The binder covered a mixed patch on its target, an acyl-CoA N-acyltransferase: a stretch of β-sheet carrying aromatic and charged side chains, bordered by helices, a loop with nonpolar residues and glycines, and a cluster of acidic residues.

Target sequence: MEVRTERCFIRPFKERDIDDFMVYRNDMDWMKYQGFKGLSKEEYRKELLPDHSLQDGRQLAIVSNKTDAVIGDIFLKQEEDSVFWIGYTIHPSSARQGYAYEAVLGVIEALKSKGATCVKAGVESENAASIQLLKKLDFHYIGFEEDEEVFMLSL

Starting sequence of the 67-residue minibinder: MKSNYSEEDIEALRAWFRENIGKFDDEHEAIVAAARSVLGPRATLMDDHYRELRAIARQVKRELAAQ

Modelled complex:
């Protein structure tokens, strides 16, 4: 899957992306509400570079059009033919600049154009920033599942 | 979300956390250790798998605290 927005290119990870990814995913304070963190470069390579299906779930790089650097990532998993789970993380140096909103919205619109009818996201109860973003994207709370607040957007 | 683990794997993870979670101050380190110890080479720590492991860990921790 490849998605272009005003400032971003969302695409599969390449070998050269892993160092940029590790900078923020191994920042343990920044990642306090997130998983997939604190691992070695080899461990990240094994998870990120294979061409995982959406049914199995995969990370996609959020690449800055301006710098060609990874500024975040999106997790995407197809649960049903038209139902998807989404997650995101933004590099702290790029935080609060609308990149998460722009990138996530771009992916949602791409999923809609391919027939998706529902997107879900799980978030830690204490992760107020992520909850506010989901609300800004018009996600609605639907319940508590696997120790997380679950939000849903109908398309 | 559907579980990523068989019933047997869930029981093994719960047993491991019951025995070992108190040895860790950091939740993340406990989760990584559980994945490696119980699931071995087939372990993945990608976001959806991590999320389920964390849920299992927290449920066990609550159960131990209730004793």
């Amino acid at each position: 899957m490849e998605v272009r927005t005003e400032r971003c290119f969302i695409r599969p990870f390449k070998e050269r992306d892993i160092d940029d990814f590790m900078v923020y995913r191994n920042d343990m304070d920044w990642m306090k509400y997130q998983g997939f963190k604190g691992l070695s470069k080899e461990e990240y390579r094994k998870e990120l570079l294979p061409d995982h299906s959406l049914q199995d779930g995969r990370q996609l790089a959020i690449v800055s059009n301006k710098t060609d650097a990874v500024i975040g990532d999106i997790f995407l998993k197809q649960e049903e033919d038209s139902v998807f789970w989404i997650g995101y993380t933004i590099h702290p140096s790029s935080a609060r600049q609308g990149y998460a909103y722009e990138a996530v919205l771009g992916v949602i619109e791409a999923l809609k154009s391919k027939g998706a009818t529902c997107v879900k996201a799980g978030v830690e109860s204490e992760n107020a920033a992520s909850i506010q973003l989901l609300k800004k994207l018009d996600f609605h709370y639907i319940g508590f599942e696997e120790d997380e607040e679950v939000f849903m957007l109908s398309l | 979300m559907k579980s990523n683990y068989s019933e047997e794997d869930i029981e093994a993870l719960r047993a491991w956390f019951r025995e070992n979670i108190g040895k860790f101050d950091d939740e993340h380190e406990a989760i990584v250790a559980a994945a490696r110890s119980v699931l071995g080479p087939r372990a993945t720590l990608m976001d959806d798998h991590y999320r389920e492991l964390r849920a299992i860990a927290r449920q066990v921790k609550r159960e131990l605290a209730a004793q």

The binder met this surface mainly through its third helix and the loop leading into it, with further contacts from its second helix and amino terminus. Every structure and every effect on binding described here came from computation, not experiment. Each round made one swap in the reference, meaning the best design up to that point.

The first round tried Arg36Phe, and the modelled interface was plausibly less stable. Arg36, in the binder's second helix, had formed a salt bridge with target Glu43, whereas phenylalanine only grazed that residue. An uncharged ring has little to offer a carboxylate, so the missing charge pair was the likely cost. The starting design remained the reference.

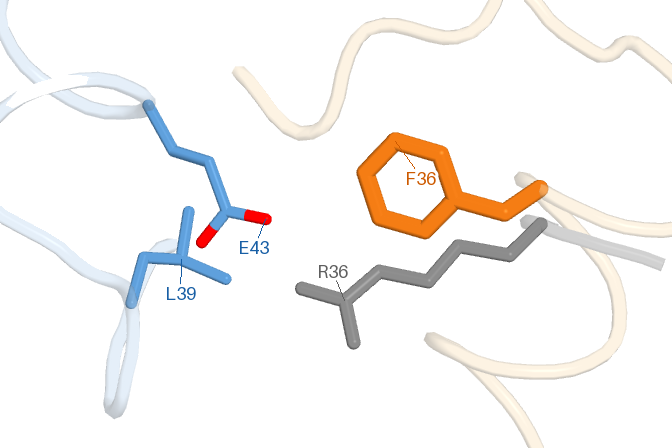
Arg36Phe beside target Leu39 and Glu43, with the old side chain in gray, the new one in orange and the target's residues in blue. Each close-up shows one of several predicted models, with close polar atoms joined by dashes; the description keeps to bonds found in a majority of the models.

With Arg58Met, in the third helix, the binder was predicted to grip the target worse. Arginine had paired with target Glu124 and Asp147; methionine still lay against Asp147 but could form no salt bridge. Binder Arg54 picked up Asp147 while losing its links to target Glu148 and the Tyr33 backbone. Bulk apparently could not replace charge in this acidic region, and the swap was dropped.

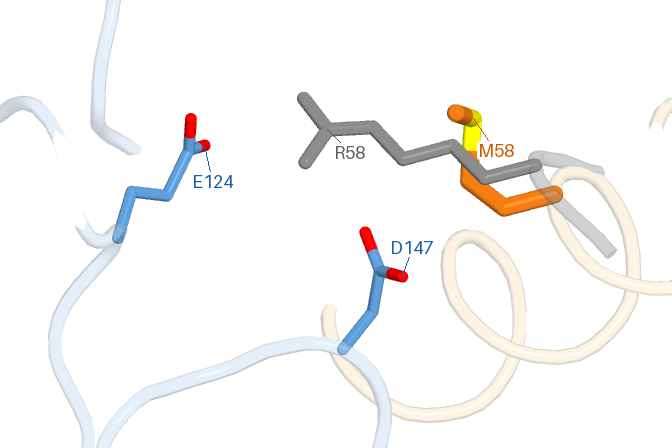
Arg58Met with target Glu124 and Asp147.

Relative to the reference, Glu52Trp made a far poorer predicted binder. Glu52, in the third helix, had sat near target Glu146, so removing its charge might have been expected to help. With tryptophan, however, the binder could not be placed reliably on the target, leaving no contacts to explain the result. The large ring may have been hard to accommodate, and glutamate stayed.

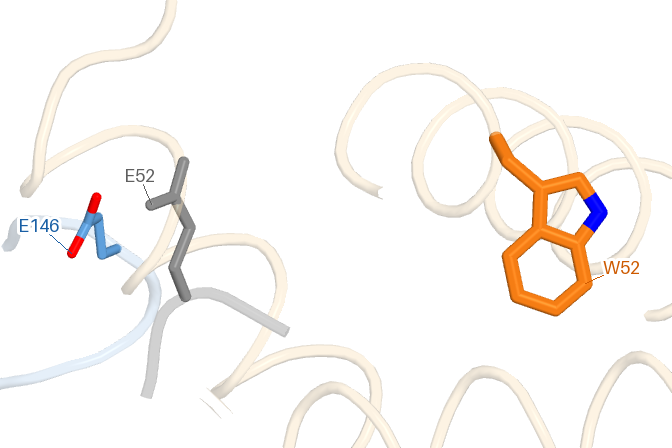
Glu52Trp, laid onto the earlier design's pose, with target Glu146.

For Asp47Gln, near the start of the third helix, computed binding was higher. Aspartate had formed a salt bridge with target Arg25, but it also placed a negative charge close to target Asp73. Glutamine hydrogen-bonded to Arg25 and preserved both the hydrogen bond to target Gln59 and the packing against Phe75. A neutral amide probably suited this site because it satisfied the polar partners without repelling the nearby acid. This design became the reference.

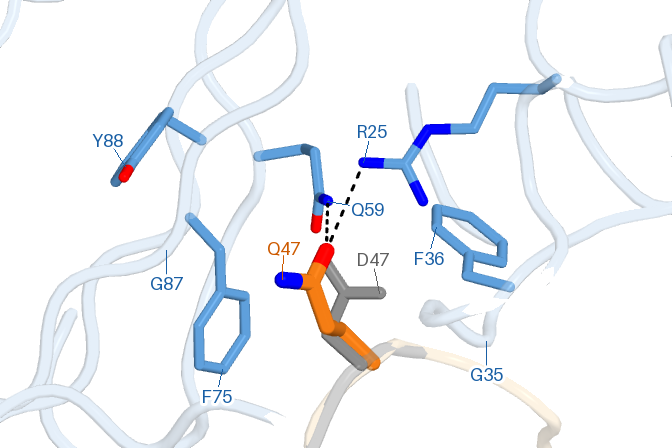
Asp47Gln among target Arg25, Phe36, Gln59 and Phe75.

Predicted binding with Leu45Phe held. Both side chains, in the loop before the binder's third helix, rested against target Leu39. The larger ring seemed to supply the same kind of nonpolar contact without finding a new partner, so leucine was retained.

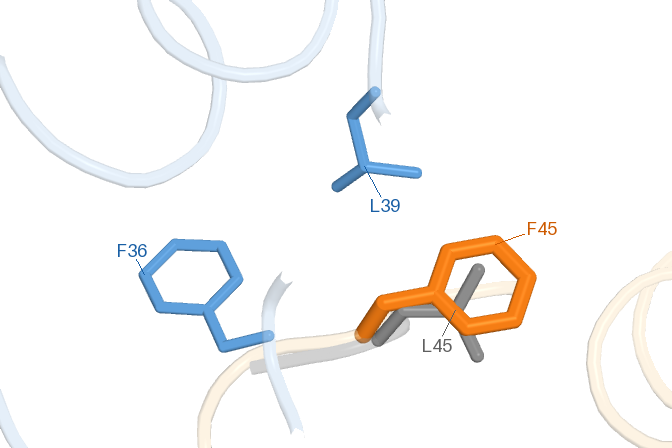
Leu45Phe with target Phe36 and Leu39.

Under Lys2Leu, the modelled interface became neither stronger nor weaker. Lysine, in the binder's amino-terminal loop, had only brushed target Glu79, and leucine did the same. Opposite charges so loosely associated probably contributed little to begin with. The reference was unchanged.

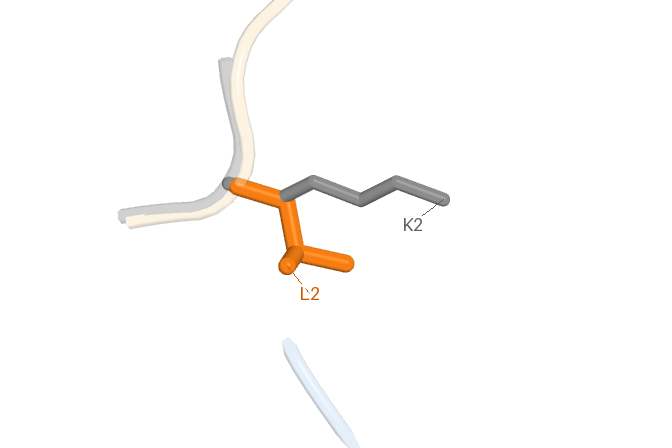
Lys2Leu, with no target residue close enough to be drawn.

The computed interface after Arg51Glu was plausibly less stable. From the third helix, Arg51 had formed salt bridges with target Glu146 and Glu148 and packed against the latter. Glutamate gave up those interactions and brought its own negative charge near Glu148. Turning attraction into repulsion was the likely cause, and arginine was kept.

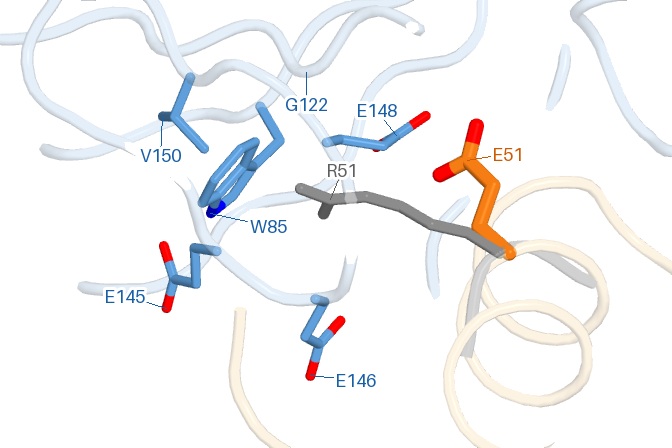
Arg51Glu with target Trp85, Glu145, Glu146 and Glu148.

With Pro41Asp, the binder was expected to grip the target about the same. This loop proline had been only marginally in contact with target Lys46, and aspartate found no lasting partner. A lysine in the vicinity was evidently not enough to produce a salt bridge, so the swap was not carried forward.

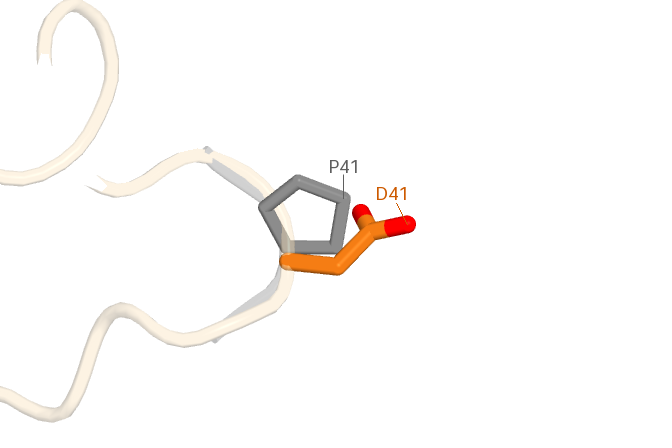
Pro41Asp, with no target residue near enough to appear.

Tyr50Arg yielded a much poorer predicted binder than the reference. Tyr50, in the third helix, had lain against target Gly35. Because glycine has no side chain, it leaves backbone exposed for a flat ring to cover, a job that a flexible, charged arginine may do badly. That reading was tentative, since the variant gave no trustworthy bound structure. Tyrosine stayed.

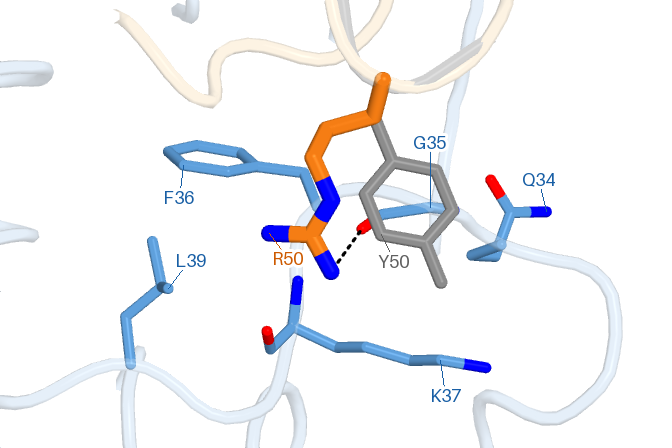
Tyr50Arg beside target Gln34, Gly35, Phe36 and Lys37.

For Asp48Ile, also in the third helix, predicted binding was far lower. Isoleucine packed against target Phe75 and Lys77 as aspartate had, but the salt bridge to Lys77 was gone. So were the hydrogen bonds from binder Asn4 to Lys77 and from binder Arg54 to the target's Tyr33 backbone. The acid seemed to anchor a polar network that packing alone could not sustain, and it was retained.

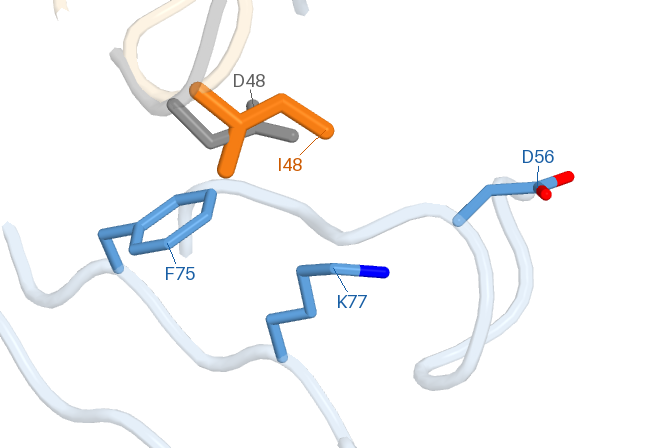
Asp48Ile with target Asp56, Phe75 and Lys77.

Modelled binding with Tyr50Phe worsened. The ring still covered target Gly35, while binder Pro41 gained a backbone hydrogen bond to target Lys46 and binder Arg54 lost its bond to the Tyr33 backbone. Phenylalanine cost less than arginine had, suggesting that the ring mattered but that tyrosine's hydroxyl also contributed. No specific contact accounted for the hydroxyl's role. The reference kept Tyr50.

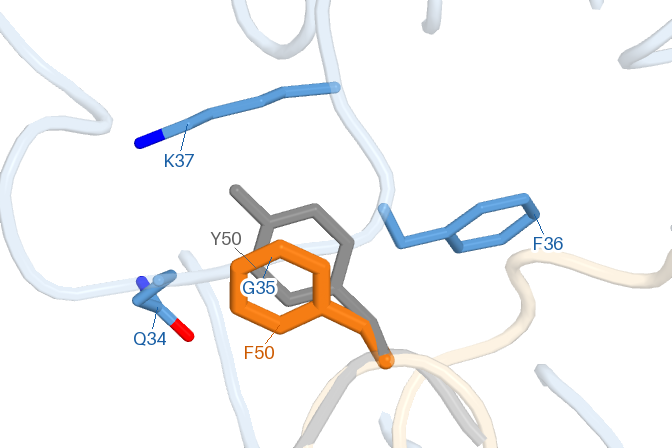
Tyr50Phe beside target Gln34, Gly35, Phe36 and Lys37.

Under Leu45Lys, the predicted interface became much weaker. Lysine gave up the packing against target Leu39 and came only fleetingly near target Glu47. Binder Met46 also lost its contact with Glu47, and binder Arg54 its hydrogen bond to the Tyr33 backbone. Since phenylalanine had been tolerated here, the position appeared to need a nonpolar side chain more than a particular shape. The swap was discarded.

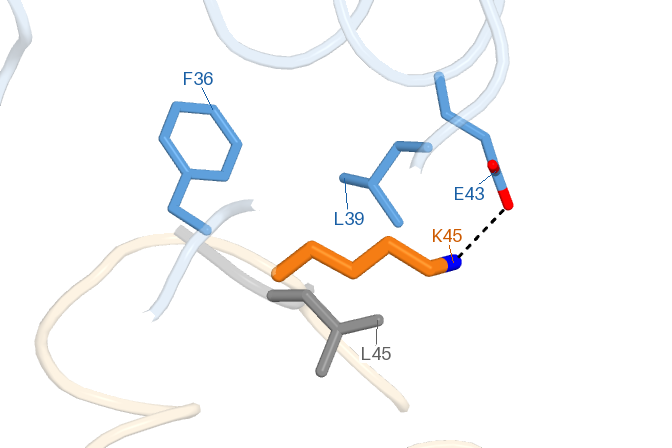
Leu45Lys with target Phe36, Leu39 and Glu43.

The modelled interface after Met46Gly was plausibly more stable. In the reference, this loop methionine had packed against target Glu47, His52 and Phe75, whereas glycine only skimmed Phe36 and Glu47. Binder Gln47 now packed against target Phe36, and binder Met1 against Lys77. However, hydrogen bonds were lost between binder Met1 and target Glu145, Asn4 and Lys77, and His28 and the Lys37 backbone.

Those contacts did not clearly explain the gain. Removing bulk, or allowing backbone angles that glycine adopts easily, may have let the third helix settle better. The design carrying Gln47 and Gly46 became the reference.

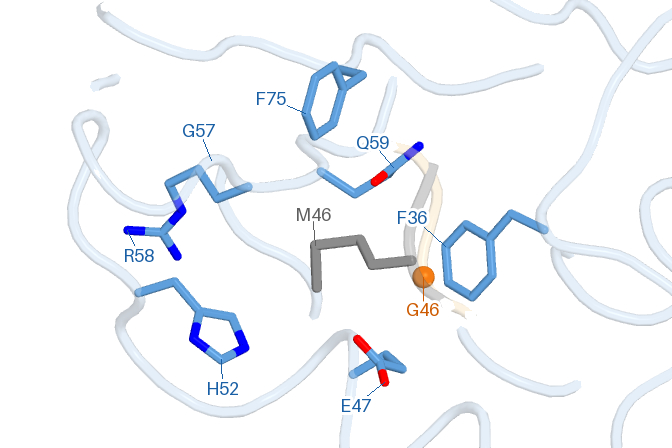
Met46Gly among target Phe36, Glu47, His52, Gln59 and Phe75.

With His28Met, in the second helix, the binder was predicted to grip the target far worse. The new side chain touched the target's Met28 and Lys37, just as histidine had. Binder Thr44 lost its hydrogen bond to target Glu47, but binder Leu45 gained a backbone bond to that residue, Arg42 gained one to target Lys46, and Arg58 paired with target Asp147. These shifts did not account for so large a drop, although the shape or polarity of the histidine ring may have mattered. His28 was kept.

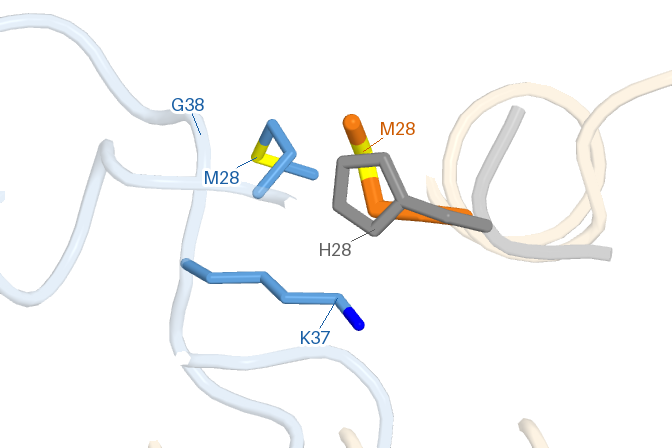
His28Met with the target's Met28, Lys37 and Gly38.

Compared with the reference, Met1Arg made a better predicted binder. The terminal methionine had packed against target Lys77 and Trp85, with a backbone hydrogen bond to Glu79. Arginine kept only the Trp85 contact among these but added a salt bridge to target Glu148. Binder Asn4 also regained its hydrogen bond to Lys77, though binder Glu27 came close to the like-charged target Glu124. Arginine probably fitted because it could lie against an aromatic ring while pairing with an acid. The swap joined Gln47 and Gly46 in the new reference.

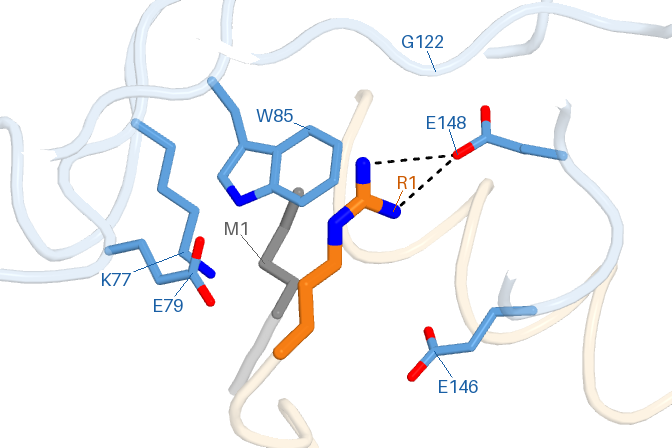
Met1Arg with target Lys77, Glu79, Trp85 and Glu148.

For Arg54Lys, computed binding was steady. Arginine, in the third helix, had bridged target Glu124 and Glu148, while lysine paired only with Glu124. Keeping the positive charge seemed sufficient, perhaps because other binder arginines already contacted Glu148. With nothing gained, Arg54 stayed.

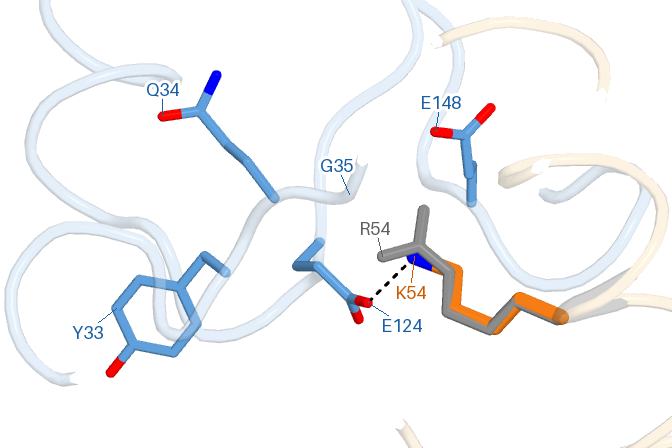
Arg54Lys with target Tyr33, Glu124 and Glu148.

Predicted binding with Arg62Lys held. Near the end of the third helix, lysine reproduced arginine's salt bridge with target Asp147, and binder Arg58 also paired with that acid. Either basic side chain appeared adequate, and the reference was left as it was.

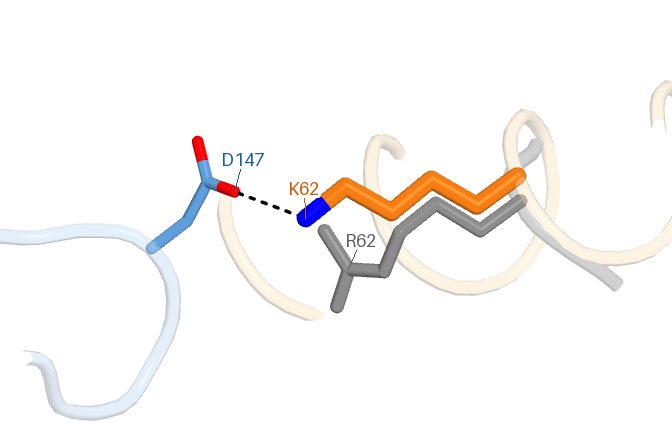
Arg62Lys with target Asp147.

The best design overall carried Met1Arg, Met46Gly and Asp47Gln. It was predicted to bind far better than the starting design, and its interface was modelled with confidence.

Final sequence: RKSNYSEEDIEALRAWFRENIGKFDDEHEAIVAAARSVLGPRATLGQDHYRELRAIARQVKRELAAQ

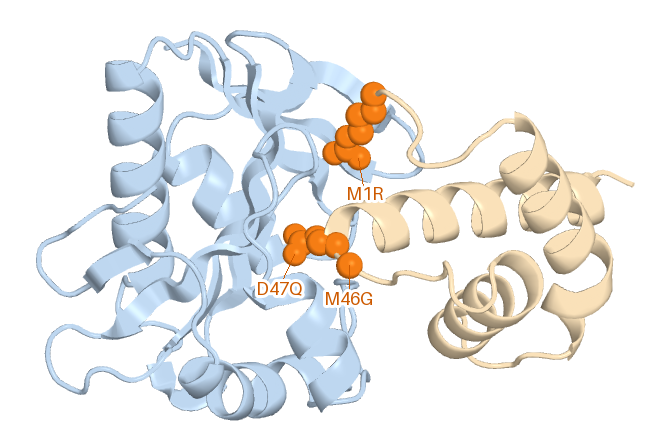
The whole final complex, with the target in pale blue, the binder in pale orange and the side chains that differ from the start as orange spheres.

Taken together, the predictions favored positive charge facing the target's acidic cluster of Glu124, Glu146, Asp147 and Glu148. Binder positions 51, 54, 58 and 62 supplied it along the third helix, with lysine serving about as well as arginine at 54 and 62. Arginine was also preferred at position 1, against target Trp85 and Glu148, and at 36, opposite target Glu43. Over the sheet, the preference was for an acid at binder position 48 to pair with target Lys77, and a neutral amide at 47 to meet Arg25 and Gln59 without repelling Asp73.

Along the target's loop, the predictions favored tyrosine at binder position 50 over Gly35, leucine or phenylalanine at 45 against Leu39, and histidine at 28 beside Met28 and Lys37. Glycine did better than methionine at binder position 46, while the swaps at 2 and 41 made little difference. The changes to avoid, by these computations, were trading a salt bridge for nonpolar bulk, placing an acid at 51, putting a positive charge at 45 or 50, and introducing tryptophan at 52.